Mutating a minibinder against a MarR family regulator

The target is a MarR family DNA-binding transcriptional regulator from Gammaproteobacteria.

Target sequence: MNDELFNLIERLANLLRQETRLEGLSLGLQPIQQEALYYLSTCNRYSDTTLAVTEFLGLTKGTVSQSLKVLENKSLIIRQKDEKDKRITHLKVTNSGQAFLAKTCPPQKFSSAVKNLSTHEQDETKDLLYKLLNNYQEVTGRTAFGVCKNCKFNQNTPEGIRCGLTFETLSLDDVKLICKEYST

Starting binder sequence: GLYEEVDSRIEEILSEEDLDDYLKLYKRLGEEEYKKNAKEYLYDALEDMGDDLVWEYYEDPSLSEEEQEEKYDEAFEELIKRFEEAIDEYLQ

Here is the predicted structure of the unmutated complex.
Amino acid sequence: MNDELFNLIERLANLLRQETRLEGLSLGLQPIQQEALYYLSTCNRYSDTTLAVTEFLGLTKGTVSQSLKVLENKSLIIRQKDEKDKRITHLKVTNSGQAFLAKTCPPQKFSSAVKNLSTHEQDETKDLLYKLLNNYQEVTGRTAFGVCKNCKFNQNTPEGIRCGLTFETLSLDDVKLICKEYST
Amino acid sequence: GLYEEVDSRIEEILSEEDLDDYLKLYKRLGEEEYKKNAKEYLYDALEDMGDDLVWEYYEDPSLSEEEQEEKYDEAFEELIKRFEEAIDEYLQ
Repeated sequence: MNDELFNLIERLANLLRQETRLEGLSLGLQPIQQEALYYLSTCNRYSDTTLAVTEFLGLTKGTVSQSLKVLENKSLIIRQKDEKDKRITHLKVTNSGQAFLAKTCPPQKFSSAVKNLSTHEQDETKDLLYKLLNNYQEVTGRTAFGVCKNCKFNQNTPEGIRCGLTFETLSLDDVKLICKEYST
Repeated sequence: GLYEEVDSRIEEILSEEDLDDYLKLYKRLGEEEYKKNAKEYLYDALEDMGDDLVWEYYEDPSLSEEEQEEKYDEAFEELIKRFEEAIDEYLQ
């Protein structure tokens, strides 16, 4: 039973990676560059630095740095100094970068496969995968890089949603993003 | 050279007057969380400067992509030691 679940997840992951890489290569990006671009499109403003990308991908600093230079040279990301603190540089996905991702993530064939599931089946699958992911992160001690909505620092206040770590206001869109400081 | 410029830029960044104001918000979380989060913040600030400098000093278009990445990693490893030492001293 556990072996079957593991094999199914591995098989799906391999298919997704293969399809995403094939579409991205046809549009001019190497797989590592696509992964960096995707991460930057789903992470929050506390998690969009070169250091955060390096930690998330688990690659060497030189590999990540070169990949980000390629993305910048292709105008798929830009470097932007923090509005309040010029010591911090953010990597922001451009409109062109979002257009690239709209073509490659999710791969078209994955979207077609998902349409064969009912809306209910899609929701149930998502809920079960979230539960498994959270449990796995907990037992491995790798709690970082989770969705802000589920973070222990995500605080509902009368004035709105706030991060208890940075003490900044979070929008409804912000809480859907990945945060390197995620904790439970 | 590279390391002298890195040391100079580290001192410039860590001596900025408003740095403590940016970090003091983390002090509300207790000593352990403060040191962890302040360290990560300082690392972010120093790493971006270090990345730019390593490329400025060591970019070599005659090398393959893999060779350039290895050369970058070797150079940046020394910068990491300097970052760690400076951050630890700052947060002591």

Every structure and binding outcome here is computed, and none is measured.

Q: The binder's Asp51, in helix 3, forms a salt bridge with target Lys61 and a hydrogen bond with target Ser65. What does Asp51Asn do?

A: It is expected to hurt, and the starting sequence remains the working design. The variant cannot be placed reliably on the target. Asparagine keeps the size but drops the charge, so the likely cost is the attraction to Lys61.

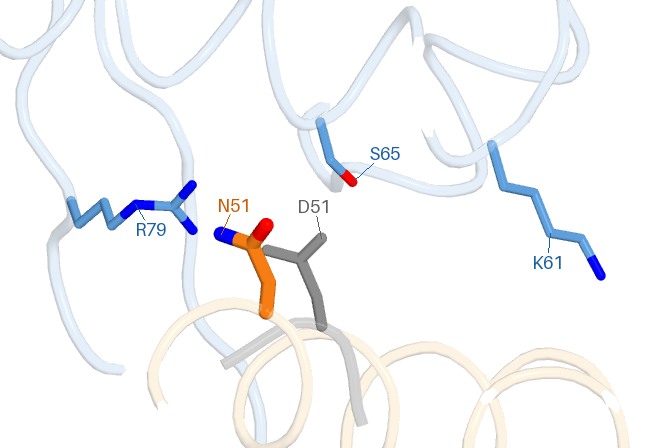
Asp51Asn, with the old side chain in gray, the new one in orange, and target Lys61, Ser65 and Arg79 in blue. Here and below, any dashes link polar atoms that lie close in one sampled model; the description keeps to bonds found in a majority of the models.

Q: In binder helix 2, Leu25 rests against target Phe167. How does Leu25Val fare?

A: It ranks higher and becomes the working design. Valine keeps Phe167 and adds target Thr166, perhaps because a shorter side chain lets this loop sit closer.

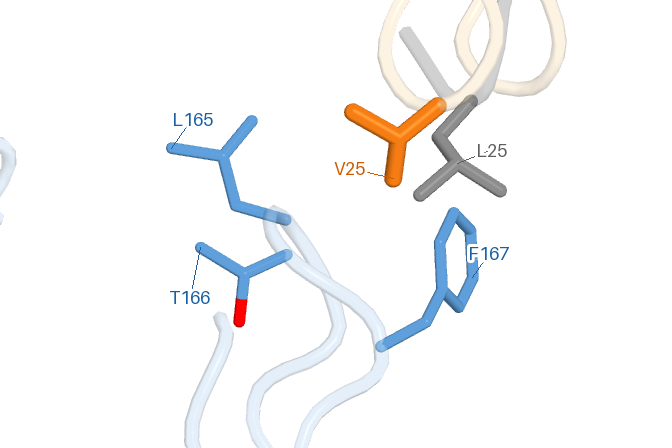
Leu25Val beside target Leu165, Thr166 and Phe167.

Q: Binder Asn37, in helix 3, touches target Leu165. What follows from Asn37Arg?

A: The predicted effect is negative, so asparagine stays. Arginine retains Leu165 and pairs with target Glu181, but the salt bridge from binder Asp44 to target Lys180 disappears, along with some helix 4 packing. Those losses may outweigh the gain.

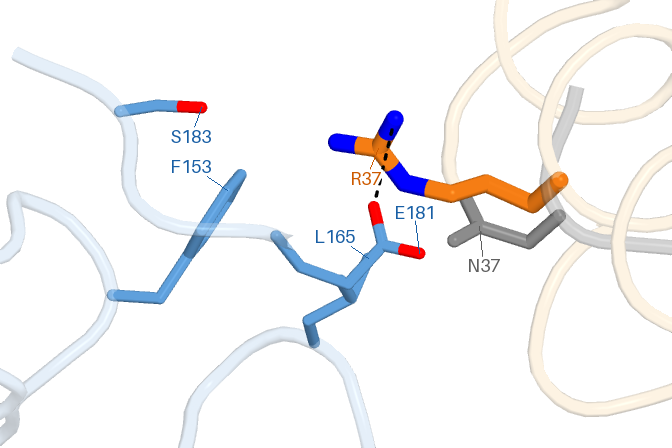
Asn37Arg with target Phe153, Leu165, Glu181 and Ser183.

Q: Binder Asp18 pairs with target Arg87, Asn37 touches target Leu165, and Glu40 pairs with target Lys180 while lying near target Glu181. What if Asp18Gln, Asn37Lys and Glu40Asp come together?

A: The variant ranks far lower and is set aside. It has no dependable modelled position. Disturbed salt bridges could be responsible, but no single mutation can be blamed.

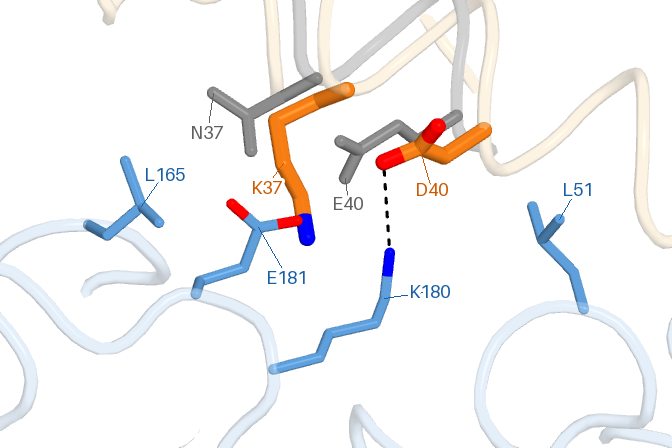
Glu40Asp and Asn37Lys with target Leu51, Leu165, Lys180 and Glu181.

Q: This round combines Leu19Tyr, Tyr22Asn and Phe76Tyr. Binder Leu19 meets target Arg87, Tyr22 meets target Lys84 and Asp85, and Phe76 covers target Lys61, Gly62 and Ser65. What happens?

A: The trio is predicted to bind far worse and is dropped. No convincing complex emerges, possibly because packing changes in binder helices 2 and 4 at once.

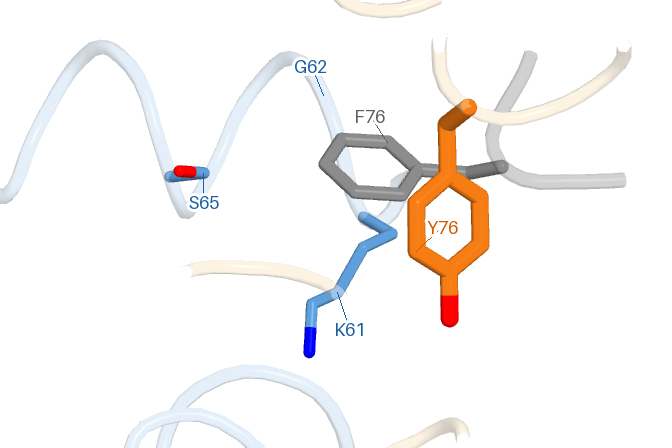
Phe76Tyr near target Lys61, Gly62 and Ser65.

Q: Binder Leu19, in helix 2, lies against target Arg87. What about Leu19Glu alone?

A: It is predicted to impair binding severely, so leucine stays. The bound arrangement is uncertain. Although glutamate could in principle pair with arginine, this position may need nonpolar packing instead.

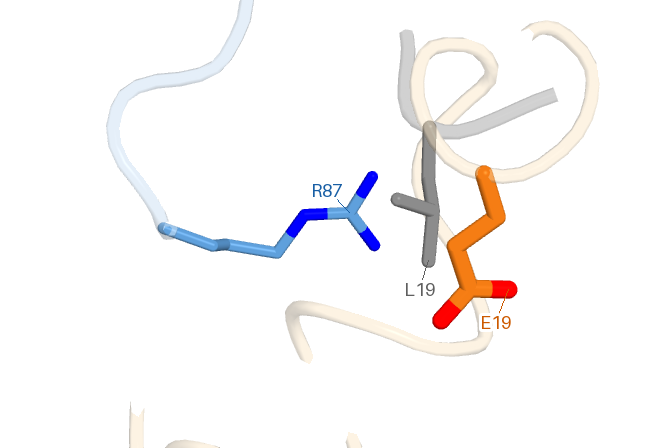
Leu19Glu next to target Arg87.

Q: From helix 3, binder Ala45 also touches target Arg87. How does Ala45Glu compare?

A: It ranks far lower and is not kept. Its contacts cannot be assigned with confidence, but a long, charged side chain probably fits poorly where a methyl group sits.

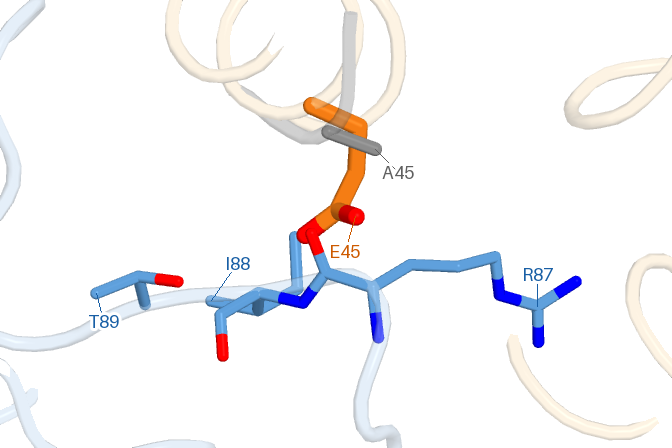
Ala45Glu laid onto the earlier design's pose, with target Arg87, Ile88 and Thr89.

Q: Binder Val25 contacts target Thr166 and Phe167. What does the extra carbon of Val25Ile do?

A: It is expected to hurt greatly, and valine remains. No trustworthy placement results. Side-chain shape may matter, but the contacts do not explain so large an effect.

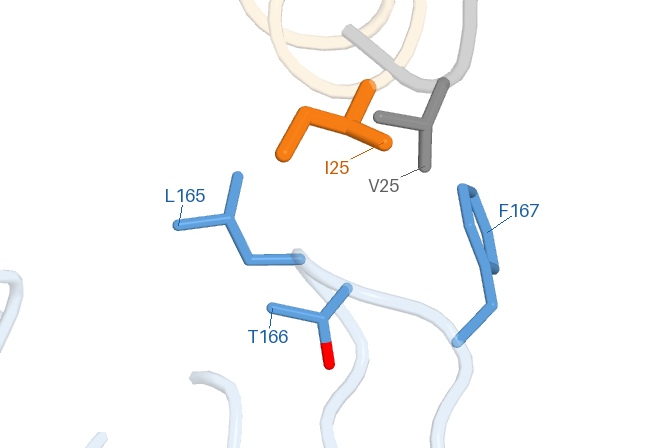
Val25Ile beside target Leu165, Thr166 and Phe167.

Q: Binder Glu47, in helix 3, leans on target Lys61 and forms a salt bridge with it. What comes of Glu47Tyr?

A: This variant is predicted to bind far better and becomes the working design. Tyrosine lies against target Thr50, Leu51 and Lys61, while binder Asp48 gains a hydrogen bond to Thr50. The broad ring seems to offer this patch more than the charge pair does.

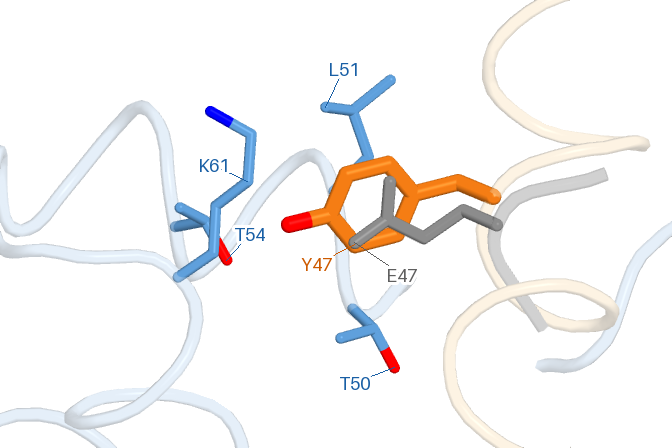
Glu47Tyr among target Thr50, Leu51, Thr54 and Lys61.

Q: Binder Tyr41 hydrogen-bonds to target Asp85 and Arg87, Asp51 to target Ser65, and Glu59 grazes target Lys69. Where do Tyr41Phe, Asp51Thr and Glu59Asn together lead?

A: The predicted effect is strongly negative, and none is kept. The complex is too uncertain to interpret. Losing the tyrosine hydroxyl is one plausible cause, though this round cannot isolate it.

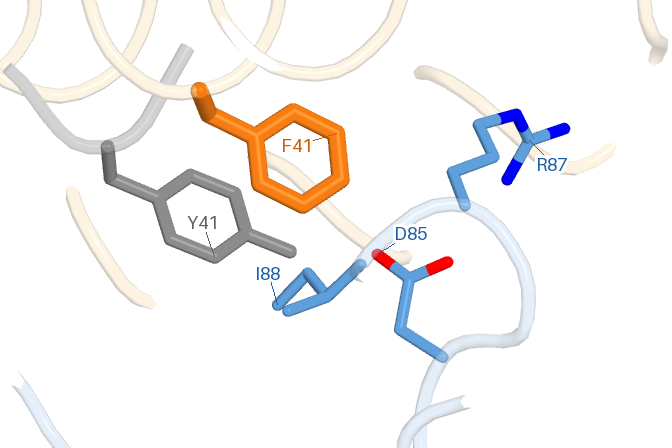
Tyr41Phe with target Asp85, Arg87 and Ile88.

Q: Binder Val25 touches target Phe167, Asn37 brushes target Leu165 and Glu181, and Glu40 sits near that same negative Glu181. What do Val25Lys, Asn37Arg and Glu40Lys do?

A: Together they are predicted to improve binding, and all enter the working design. Lys25 keeps Phe167, Arg37 rests on Leu165, and both Arg37 and Lys40 form salt bridges with Glu181. Replacing repulsion with attraction is a likely reason, although the result belongs to the set.

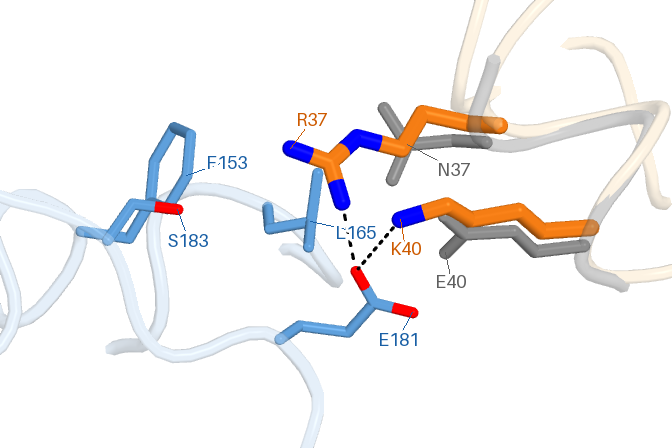
Asn37Arg and Glu40Lys with target Phe153, Leu165, Glu181 and Ser183.

Q: Binder Trp55, in helix 3, spans target Ser65, Gln66 and Lys69 and hydrogen-bonds to the serine. How does Trp55Glu fare?

A: It ranks lower, so tryptophan stays. Glutamate makes only a salt bridge with Lys69, apparently too little to replace the ring's coverage of the target helix.

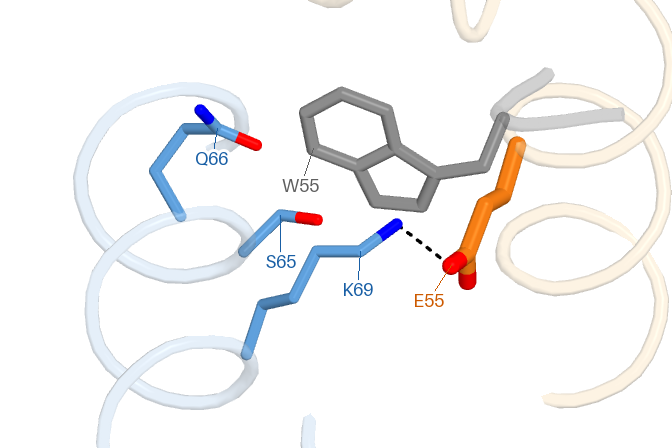
Trp55Glu facing target Ser65, Gln66 and Lys69.

Q: Binder Tyr41 engages target Asp85, Arg87 and Ile88, Ala45 skims the latter two, and Tyr72 covers target Lys61, Gly62 and Ser65. What about Tyr41Lys, Ala45Gly and Tyr72Asp?

A: The combination is expected to hurt badly and is discarded. Lys41 and Gly45 make only faint contact, while Asp72 pairs with Lys61 and touches Gly62. Binder Asp18 also loses its salt bridge to Arg87. The missing rings, and glycine's tendency to loosen helices, may all contribute.

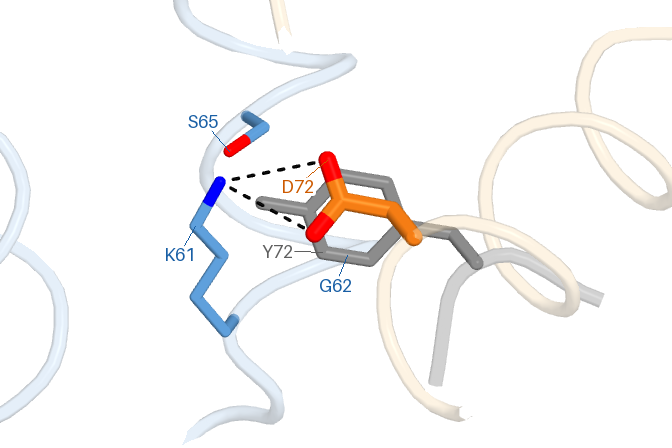
Tyr72Asp near target Lys61, Gly62 and Ser65.

Q: Binder Tyr41 hydrogen-bonds to target Asp85 and Arg87, Tyr47 covers target Thr50, Leu51 and Lys61, and Asp48 just reaches target Thr50 and Thr89. What if Tyr41Glu, Tyr47Glu and Asp48Glu are combined?

A: Predicted binding is far worse, and the working design stands. Glu48 pairs with target Arg79 and touches Thr89, but Glu41 loses the hydrogen bonds and Glu47 loses Thr50. The new salt bridge seemingly cannot compensate.

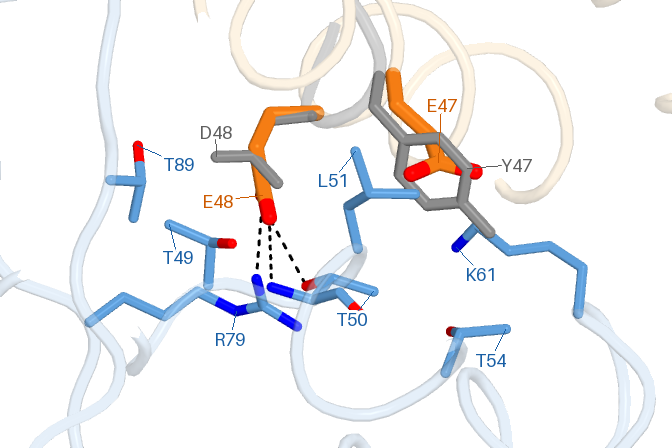
Tyr47Glu and Asp48Glu with target Thr49, Thr50, Leu51, Thr54, Lys61, Arg79 and Thr89.

Q: Glu59, in a binder loop, now forms a salt bridge with target Lys69. What does Glu59Gly change?

A: The variant ranks about the same, and glutamate is retained. Glycine makes no lasting target contact, which suggests that this salt bridge contributes little.

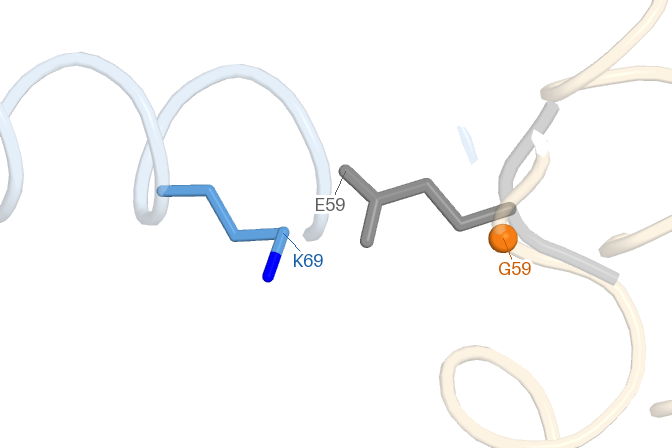
Glu59Gly beside target Lys69.

Q: Binder Tyr47 lies across target Thr50, Leu51 and Lys61. How does Tyr47Leu compare?

A: The mutation is predicted to impair binding sharply, so tyrosine stays. Leucine keeps Leu51 and Lys61 but misses Thr50, and binder Glu69 and Tyr72 lose some packing. Like glutamate, it appears to lack the ring's reach.

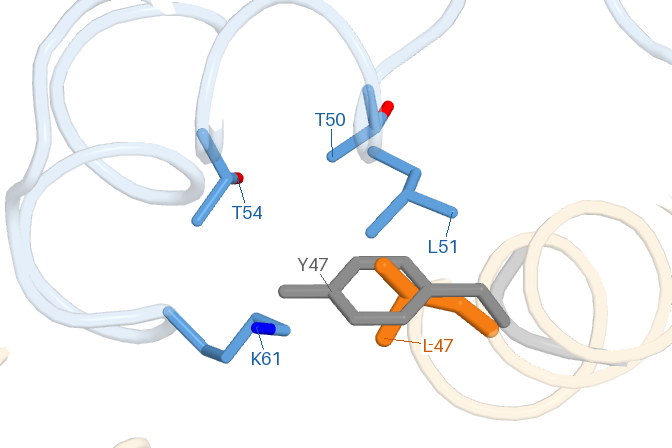
Tyr47Leu among target Thr50, Leu51, Thr54 and Lys61.

Q: Binder Arg37 touches target Leu165 and pairs with target Glu181. What does the reversal Arg37Asn do?

A: The predicted effect is roughly neutral, and arginine remains. Asparagine only grazes Leu165, and binder Asp44 loses its bridge to target Lys180. Arg37 thus seems dispensable, which points to Lys25, Lys40 or both as the source of their shared round's gain.

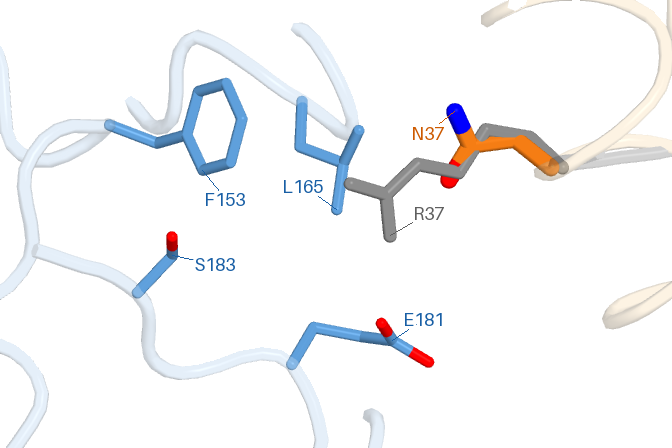
Arg37Asn with target Phe153, Leu165, Glu181 and Ser183.

The best design overall carries Leu25Lys, Asn37Arg, Glu40Lys and Glu47Tyr relative to the start. It is predicted to bind far better, with a confidently modelled interface.

Final sequence: GLYEEVDSRIEEILSEEDLDDYLKKYKRLGEEEYKKRAKKYLYDALYDMGDDLVWEYYEDPSLSEEEQEEKYDEAFEELIKRFEEAIDEYLQ

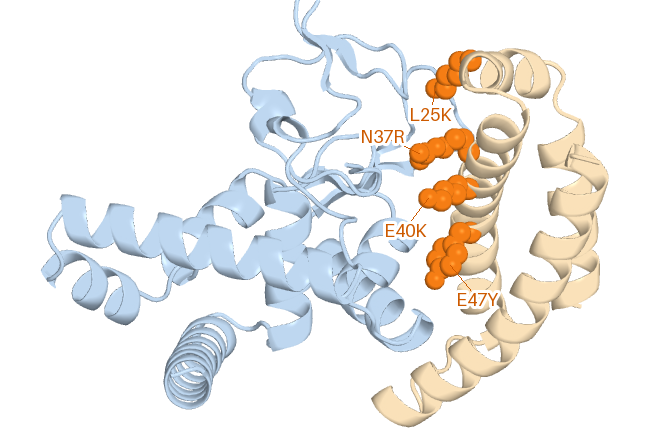
The final complex, with the target in pale blue, the binder in pale orange and side chains that differ from the start as orange spheres.

The predictions favor a binder that lays aromatic side chains along the target, chiefly from helix 3. The clearest case is tyrosine at 47, over target Thr50, Leu51 and Lys61, followed by tryptophan at 55, over target Ser65, Gln66 and Lys69. Binder Tyr41, Tyr72 and Phe76 also look worth keeping, though they change only alongside other mutations.

Around target Arg87, the predictions favor nonpolar leucine at binder position 19 and alanine at 45. They prefer aspartate at 51, near target Ser65, and probably a positive residue at 40, facing target Glu181. Binder position 25, against target Phe167, accepts valine or, in combination, lysine. Positions 37 and 59 appear to matter less in the final design.

The predictions argue against glutamate at binder positions 19 and 45, isoleucine at 25, and trading an interface ring for a salt bridge. A nearby lysine or arginine on this target is not reason enough to give the binder an acid.